Side-chain changes in a minibinder against a bacterial CRM domain

The target was a bacterial CRM domain-containing protein, with the sequence: MDGLSPIERRKLKARAHALDPIIHLGEKGLTAAVIAEVDRALGAHELIKVRAGGLERHAREAALAEICARLDAQPVQHIGKVLVVYRKKPENS

The starting design was a helical minibinder of 64 residues: NNISEEERRRFYRIFRLIYREIRRRGLYEEAEEVLYDFYFLMRYDDGEDVEDYLNDKMEEFLNQ

Predicted starting complex, target first:
Amino acid sequence: MDGLSPIERRKLKARAHALDPIIHLGEKGLTAAVIAEVDRALGAHELIKVRAGGLERHAREAALAEICARLDAQPVQHIGKVLVVYRKKPENS
Amino acid sequence: NNISEEERRRFYRIFRLIYREIRRRGLYEEAEEVLYDFYFLMRYDDGEDVEDYLNDKMEEFLNQ
């Protein structure tokens, strides 16, 4: 919630609508390999979708929180089976 | 996709009530968010996910 303005968050949600999920969580959830893949994807794209169809709703919410906490990312949205995650590129100065 | 015609009609009716209420409160940014979320769910997910979403929004905005 902190770190994104309402306008910026809405823009990110709209942009995410056009994206395909590039990372999929199975029933095992967040594995070390998945976390590393999310980290790389955030570095390349800043905004990504993670499809968590193998998890129940509460587990999907927990996965979103864990991704953001571990990778210093911002939760944009948890909608249905999709988690939308954002991490702004580091600024110079 | 898994949404029957009866469920679809119910979901749209509930959505319209939520959308109107959010707009009546002047919360236009949140109304746009709910609009995108609802269409996304109707297109990509099943009725359980739509129903969960609408129940959350009903509790938040349409509590009796």

This design had no well-defined position on the target, so none of its side chains could be assigned a partner. All structures and all shifts in binding described here were predicted by computation, and none was checked by experiment. Each mutant was made from the best design so far, called the incumbent. Residues belong to the binder unless identified as the target's.

(1) According to the prediction, Tyr36→Phe + Phe40→Tyr + Asp49→Glu bound about as well as the starting design. The changes removed one aromatic hydroxyl and added another in helix 2, and lengthened an acid in helix 3. Neither design could be placed reliably on the target, leaving no contacts to compare. The starting design remained the incumbent.

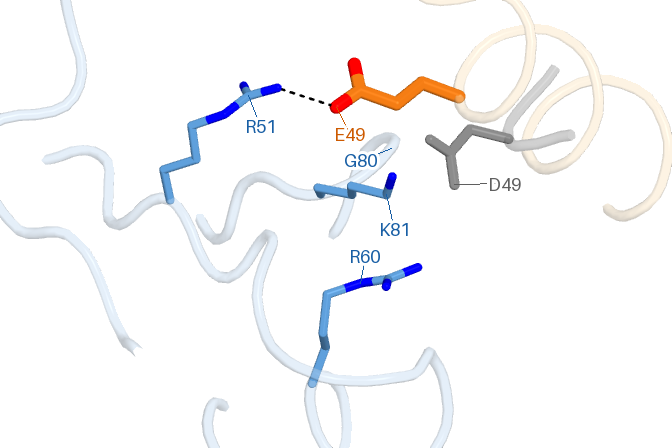
Asp49→Glu, with the old side chain in gray, the new one in orange, and target Arg51, Arg60, Gly80 and Lys81 in blue. Each close-up shows one of several predicted models, with close polar atoms joined by dashes; a bond that most other predictions lack is treated as absent in the text.

(2) The Glu29→Ala mutant was predicted to bind better and became the incumbent. The binder now took up a defined position, with Ala29 of helix 2 resting against target Arg10. The same helix ran past target His17 and Ile79, while the following loop and helix 3 met target Lys81. Charge does not explain a gain from removing an acid near an arginine. Alanine may have fitted more closely or steadied the helix.

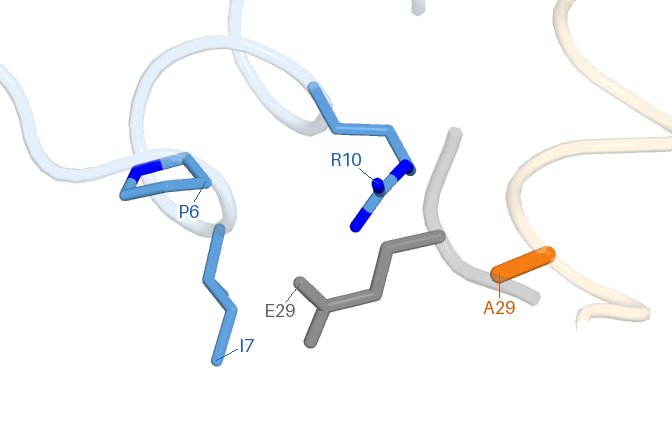
Glu29→Ala beside target Pro6, Ile7 and Arg10.

(3) With Tyr36→Trp + Leu41→Phe, the binder was expected to associate far less readily than the incumbent. In helix 2, Tyr36 had lain against target His17 and Leu41 against target Ile79, but the mutant had no settled position. Both replacements were bulkier and may have crowded the interface, although their effects could not be separated.

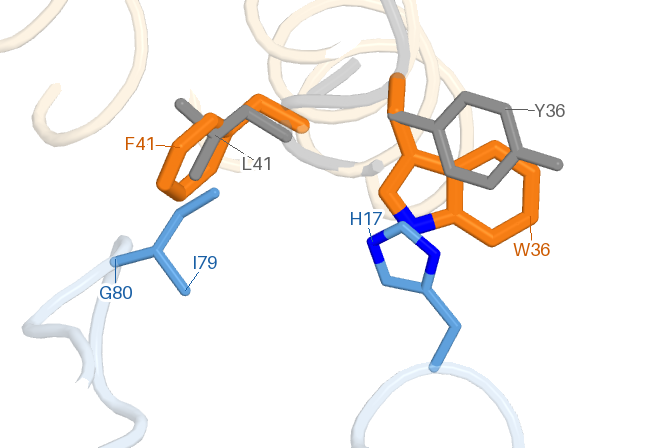
Tyr36→Trp + Leu41→Phe superimposed on the earlier complex, with target His17, Ile79 and Gly80.

(4) The calculation had Ala29→Ile + Asp37→Thr + Asp46→Leu binding far worse than the incumbent. Ala29 had touched target Arg10, and Asp37, also in helix 2, had hydrogen-bonded to target Gln77 while contacting target Ile79. Asp46, in the loop, had formed a salt bridge with target Lys81. No dependable arrangement survived. Leucine cannot form an ion pair, and the β-branched isoleucine and threonine suit helices less well than alanine, so any of the three could have contributed.

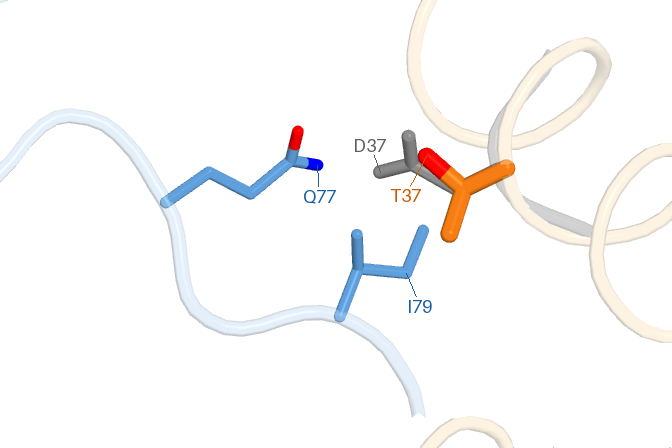
Asp37→Thr overlaid on the earlier complex, near target Gln77 and Ile79.

(5) The Tyr36→Pro + Asp46→Tyr mutant was computed to bind worse than the incumbent, and its placement was uncertain. It gave up both the ring that had met target His17 and the carboxylate that had paired with target Lys81. Proline, which lacks a backbone amide hydrogen, may also have distorted helix 2.

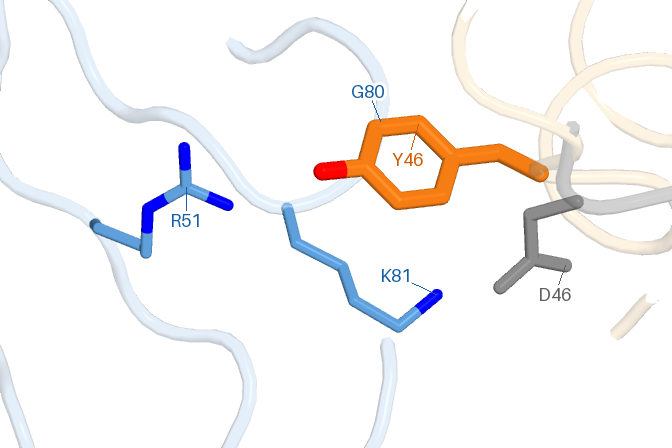
Asp46→Tyr laid onto the earlier complex, with target Arg51, Gly80 and Lys81.

(6) For Ala29→Gly + Asp49→Leu, modelled association was much poorer than for the incumbent. Asp49 had formed salt bridges with target Arg60 and Lys81 while lying against target Gly80, a charged setting ill suited to leucine. Glycine removed the methyl group beside target Arg10 and tends to loosen helices. Either change might explain why the mutant found no clear position.

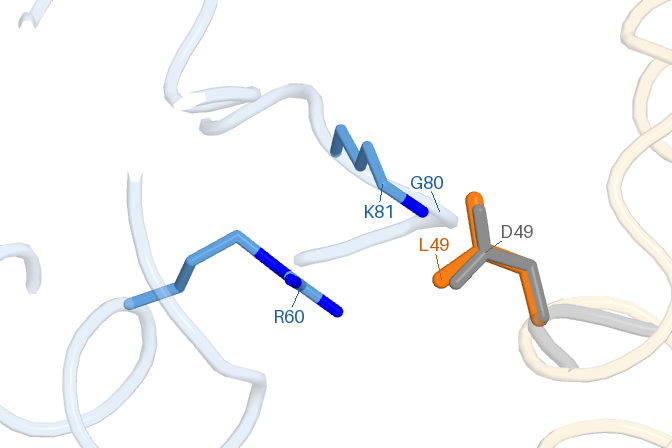
Asp49→Leu superimposed on the earlier complex, with target Arg60, Gly80 and Lys81.

(7) According to the prediction, Tyr44→Trp + Asp49→Lys bound far worse than the incumbent. Tyr44, at the end of helix 2, had hydrogen-bonded to target Arg51 and leaned on both that residue and target Lys81. Tryptophan offered a larger ring with no hydroxyl, while lysine put a positive charge where Asp49 had bridged target Arg60 and Lys81. The mutant could not be placed with confidence, and repulsion was a plausible contributor.

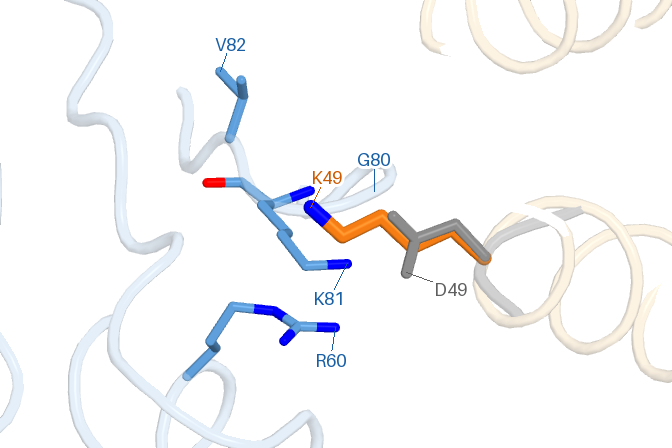
Asp49→Lys overlaid on the earlier complex, with target Arg60, Gly80, Lys81 and Val82.

(8) The Glu30→Ala + Asp37→Val + Phe40→Trp mutant was predicted to bind far worse than the incumbent and had no reliable orientation. Along helix 2, Glu30 had paired with target Arg10, Asp37 had hydrogen-bonded to target Gln77, and both Asp37 and Phe40 had contacted target Ile79. Alanine and valine could supply neither polar interaction, and the added hydrophobic surface apparently did not compensate.

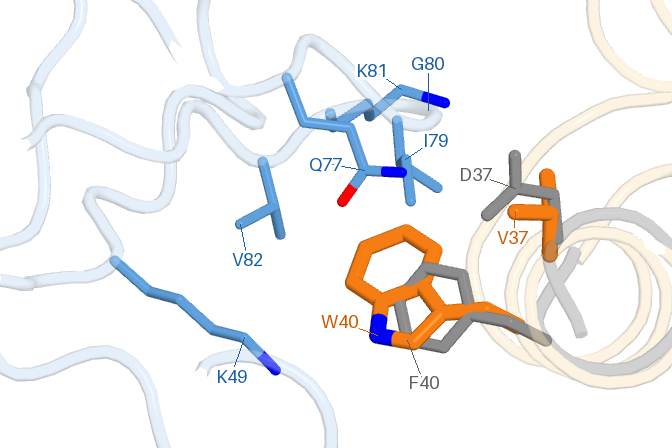
Asp37→Val + Phe40→Trp with target Lys49, Gln77 and Ile79 through Val82.

(9) With Phe40→Ile + Asp49→Glu, the binder was expected to associate less readily than the incumbent. The ring against target Ile79 became a smaller, branched side chain, and the acid between target Arg60 and Lys81 grew by one methylene. The binder's position became uncertain even though charge was conserved, which suggested that shape mattered at one or both sites.

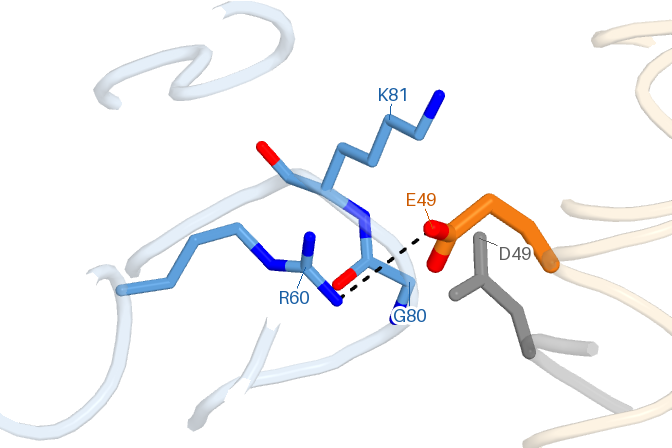
Asp49→Glu near target Arg60, Gly80 and Lys81.

(10) The calculation had Asp45→Glu + Asp52→Lys binding far better, and this mutant became the incumbent. In the loop, Asp45 had lacked a steady partner. Glu45 formed a salt bridge with target Arg51, lay against target Gly80 and Lys81, and hydrogen-bonded to the backbone of the latter. In helix 3, Lys52 kept the contact that Asp52 had made with target Arg57, but brought like charges close together. Elsewhere, Glu33 lost its salt bridge with target Arg10. The longer reach of glutamate seemed the likelier source of the gain, although neither change was tried alone.

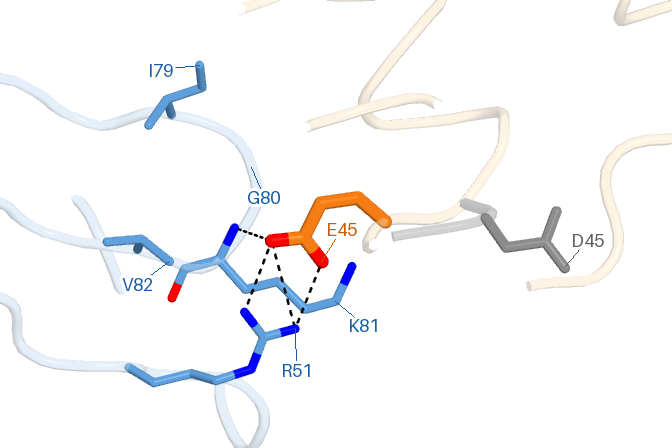
Asp45→Glu, with the old binder laid onto the new complex, beside target Arg51 and Ile79 through Val82.

(11) The Leu41→Phe + Asp49→Gly + Tyr53→Phe mutant was computed to bind far worse than the new incumbent, with no defined position. Glycine removed the carboxylate that had engaged target Arg60 and Lys81, and phenylalanine added bulk where Leu41 had met target Ile79. Tyr53, in helix 3, had made no lasting contact, so the first two changes were the more probable causes.

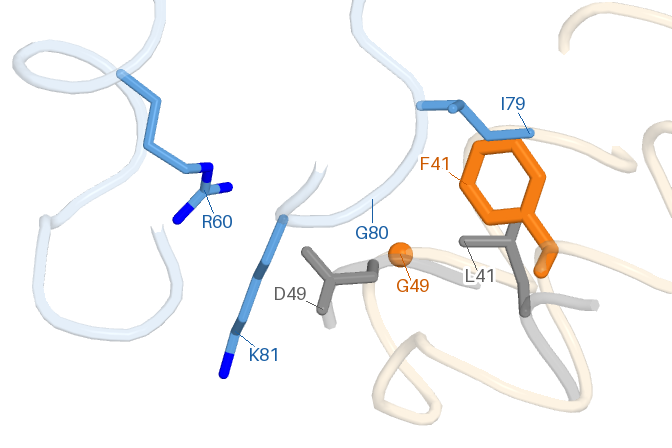
Leu41→Phe + Asp49→Gly with target Arg60, Ile79, Gly80 and Lys81.

(12) For Leu41→Ile, modelled association was much poorer than for the incumbent. The binder still had a defined position, but where leucine had packed against target Ile79, isoleucine only grazed target Ile79 and Gly80. The two side chains are isomers of similar hydrophobicity. Moving the branch toward the backbone presumably withdrew bulk from the point of contact.

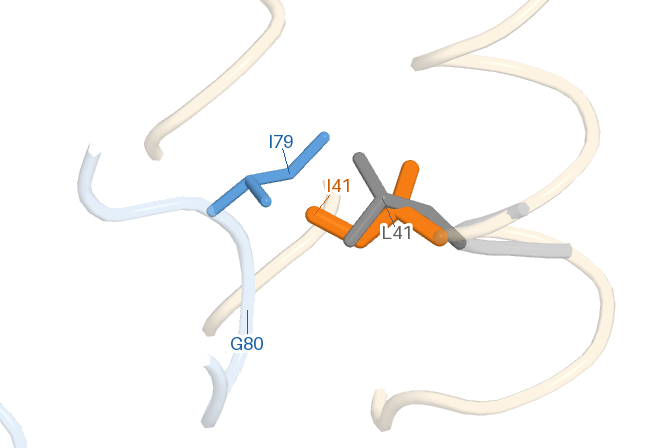
Leu41→Ile opposite target Ile79 and Gly80.

(13) According to the prediction, Glu30→Arg + Glu45→Lys + Asp46→Glu bound far worse than the incumbent. The three original acids had formed salt bridges with target Arg10, Arg51 and Lys81, respectively. Two were now positive and the third was longer, and no trustworthy placement emerged. Repulsion by the basic target surface was a likely explanation, though the share of each change was unknown.

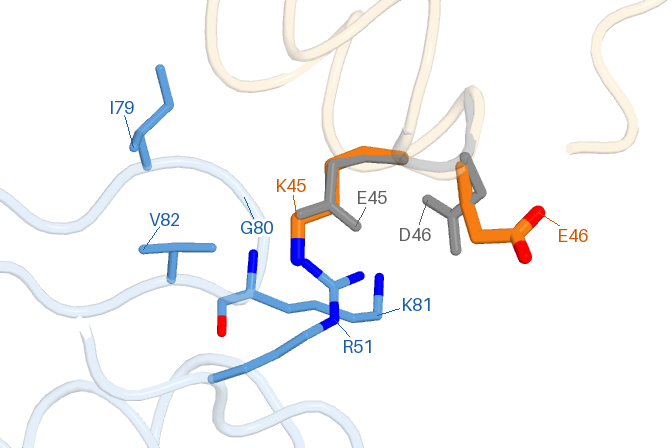
Glu45→Lys + Asp46→Glu superimposed on the earlier complex, with target Arg51 and Ile79 through Val82.

(14) The Phe15→Tyr + Arg43→Lys mutant was predicted to bind about as well as the incumbent. Neither position 15 in helix 1 nor position 43 in helix 2 held a steady contact with the target, before or after. Conservative changes away from the contacts were apparently tolerated, but these were not carried forward.

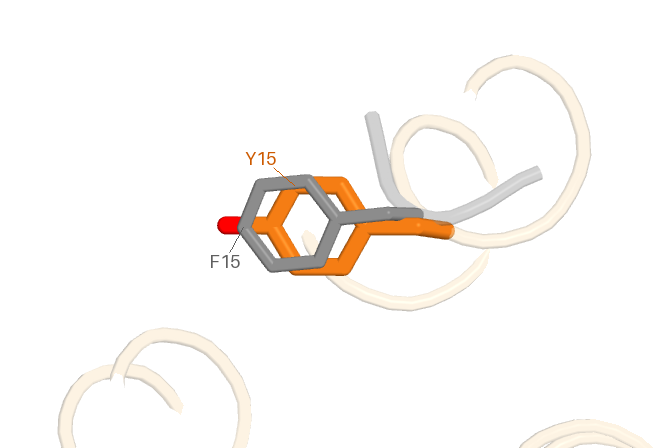
Phe15→Tyr, with no target residue near enough to be drawn.

(15) With Glu5→Arg + Phe40→Tyr + Asn55→Asp, the binder was expected to associate more readily, and it became the incumbent. Tyr40 rested on target Ile79 as Phe40 had done. Position 5 in helix 1 and position 55 in helix 3 had no persistent target partner in either design. The contacts did not explain the gain, and no single change could be credited.

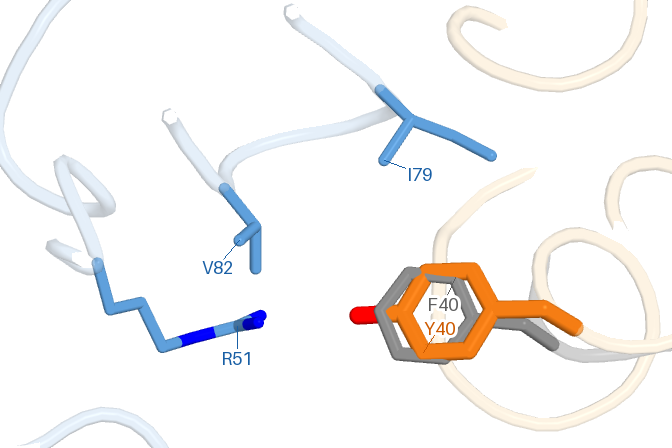
Phe40→Tyr with target Arg51, Ile79 and Val82.

(16) The calculation had Tyr39→Glu + Asp49→Glu binding worse than the incumbent. Position 39, in helix 2, made no steady contact with either side chain. Glu49 retained the salt bridge with target Arg60 and the contact with target Gly80, but exchanged target Lys81 for target Arg57 as its second ionic partner. That exchange offered a possible reason, although an indirect effect of Glu39 could not be excluded.

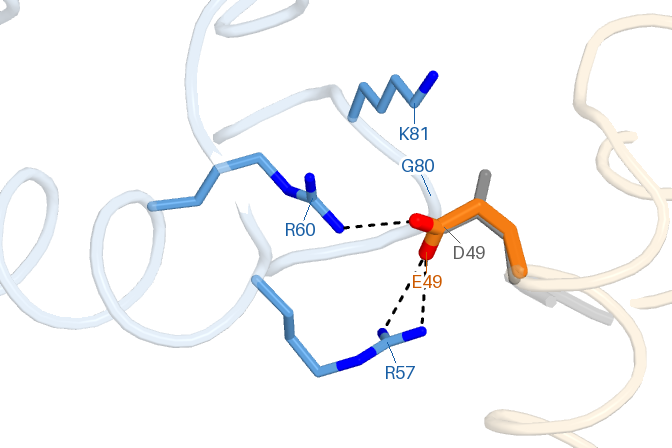
Asp49→Glu among target Arg57, Arg60, Gly80 and Lys81.

(17) The single mutant Asp49→Glu was computed to bind worse than the incumbent. Glutamate again paired with target Arg57 and Arg60 and gave up target Lys81, and this change alone sufficed for a loss. The shorter aspartate probably held its charge in a better place. The neutral result of mutant 1 did not conflict with this, since it involved other changes and a parent with no defined interface to disturb.

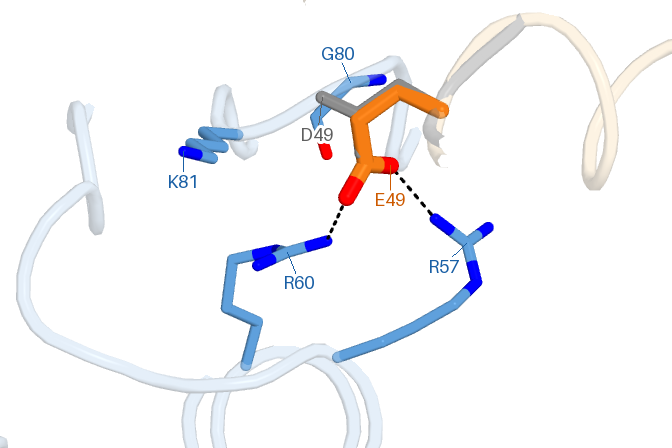
Asp49→Glu beside target Arg57, Arg60, Gly80 and Lys81.

(18) For Asp49→Gln, modelled association was much poorer than for the incumbent, and the binder no longer had a clear position. Glutamine has about the length of glutamate but no charge, so it could not replace the salt bridges with target Arg60 and Lys81. Set beside mutant 17, this suggested that extra length was costly here and that losing the charge as well cost more.

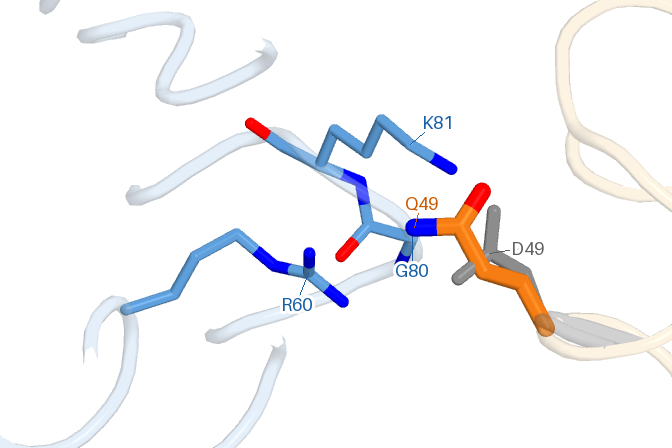
Asp49→Gln overlaid on the earlier complex, with target Arg60, Gly80 and Lys81.

The best design overall was mutant 15, which carried Glu5→Arg + Glu29→Ala + Phe40→Tyr + Asp45→Glu + Asp52→Lys + Asn55→Asp. It was predicted to bind far better than the starting design, and its interface was modelled with confidence.

Its sequence was: NNISREERRRFYRIFRLIYREIRRRGLYAEAEEVLYDFYYLMRYEDGEDVEKYLDDKMEEFLNQ

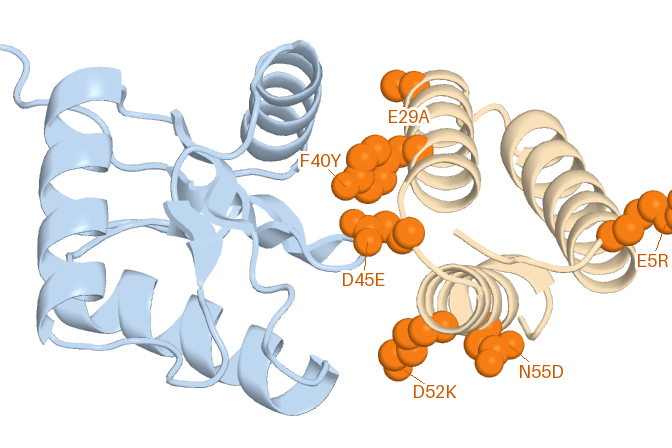
The whole final complex, with the target in pale blue, the binder in pale orange, and side chains that differ from the start as orange spheres.

The predictions favored a binder that met this basic surface with well-placed acids and fitted closely around target Ile79. The clearest preference was for aspartate at position 49, bridging target Arg60 and Lys81. The favored loop had glutamate at 45, long enough to reach target Arg51 and the backbone of target Lys81, and aspartate at 46, paired with the same lysine. Along helix 2, Glu30 and Glu33 paired with target Arg10 and Lys13, and Asp37 hydrogen-bonded to target Gln77. For packing, the predictions favored a small alanine at 29 against target Arg10, tyrosine at 36 against target His17, and leucine at 41 together with tyrosine or phenylalanine at 40 against target Ile79. Lys52 was accommodated beside target Arg57, without evidence that it helped.

The predictions argued most directly against lengthening or neutralizing Asp49 and against β-branching at position 41. They also disfavored mutants that removed or reversed interface acids, put larger rings at positions 36, 40, 41 or 44, or introduced proline or glycine into helix 2, although those lessons rested on changes made in combination.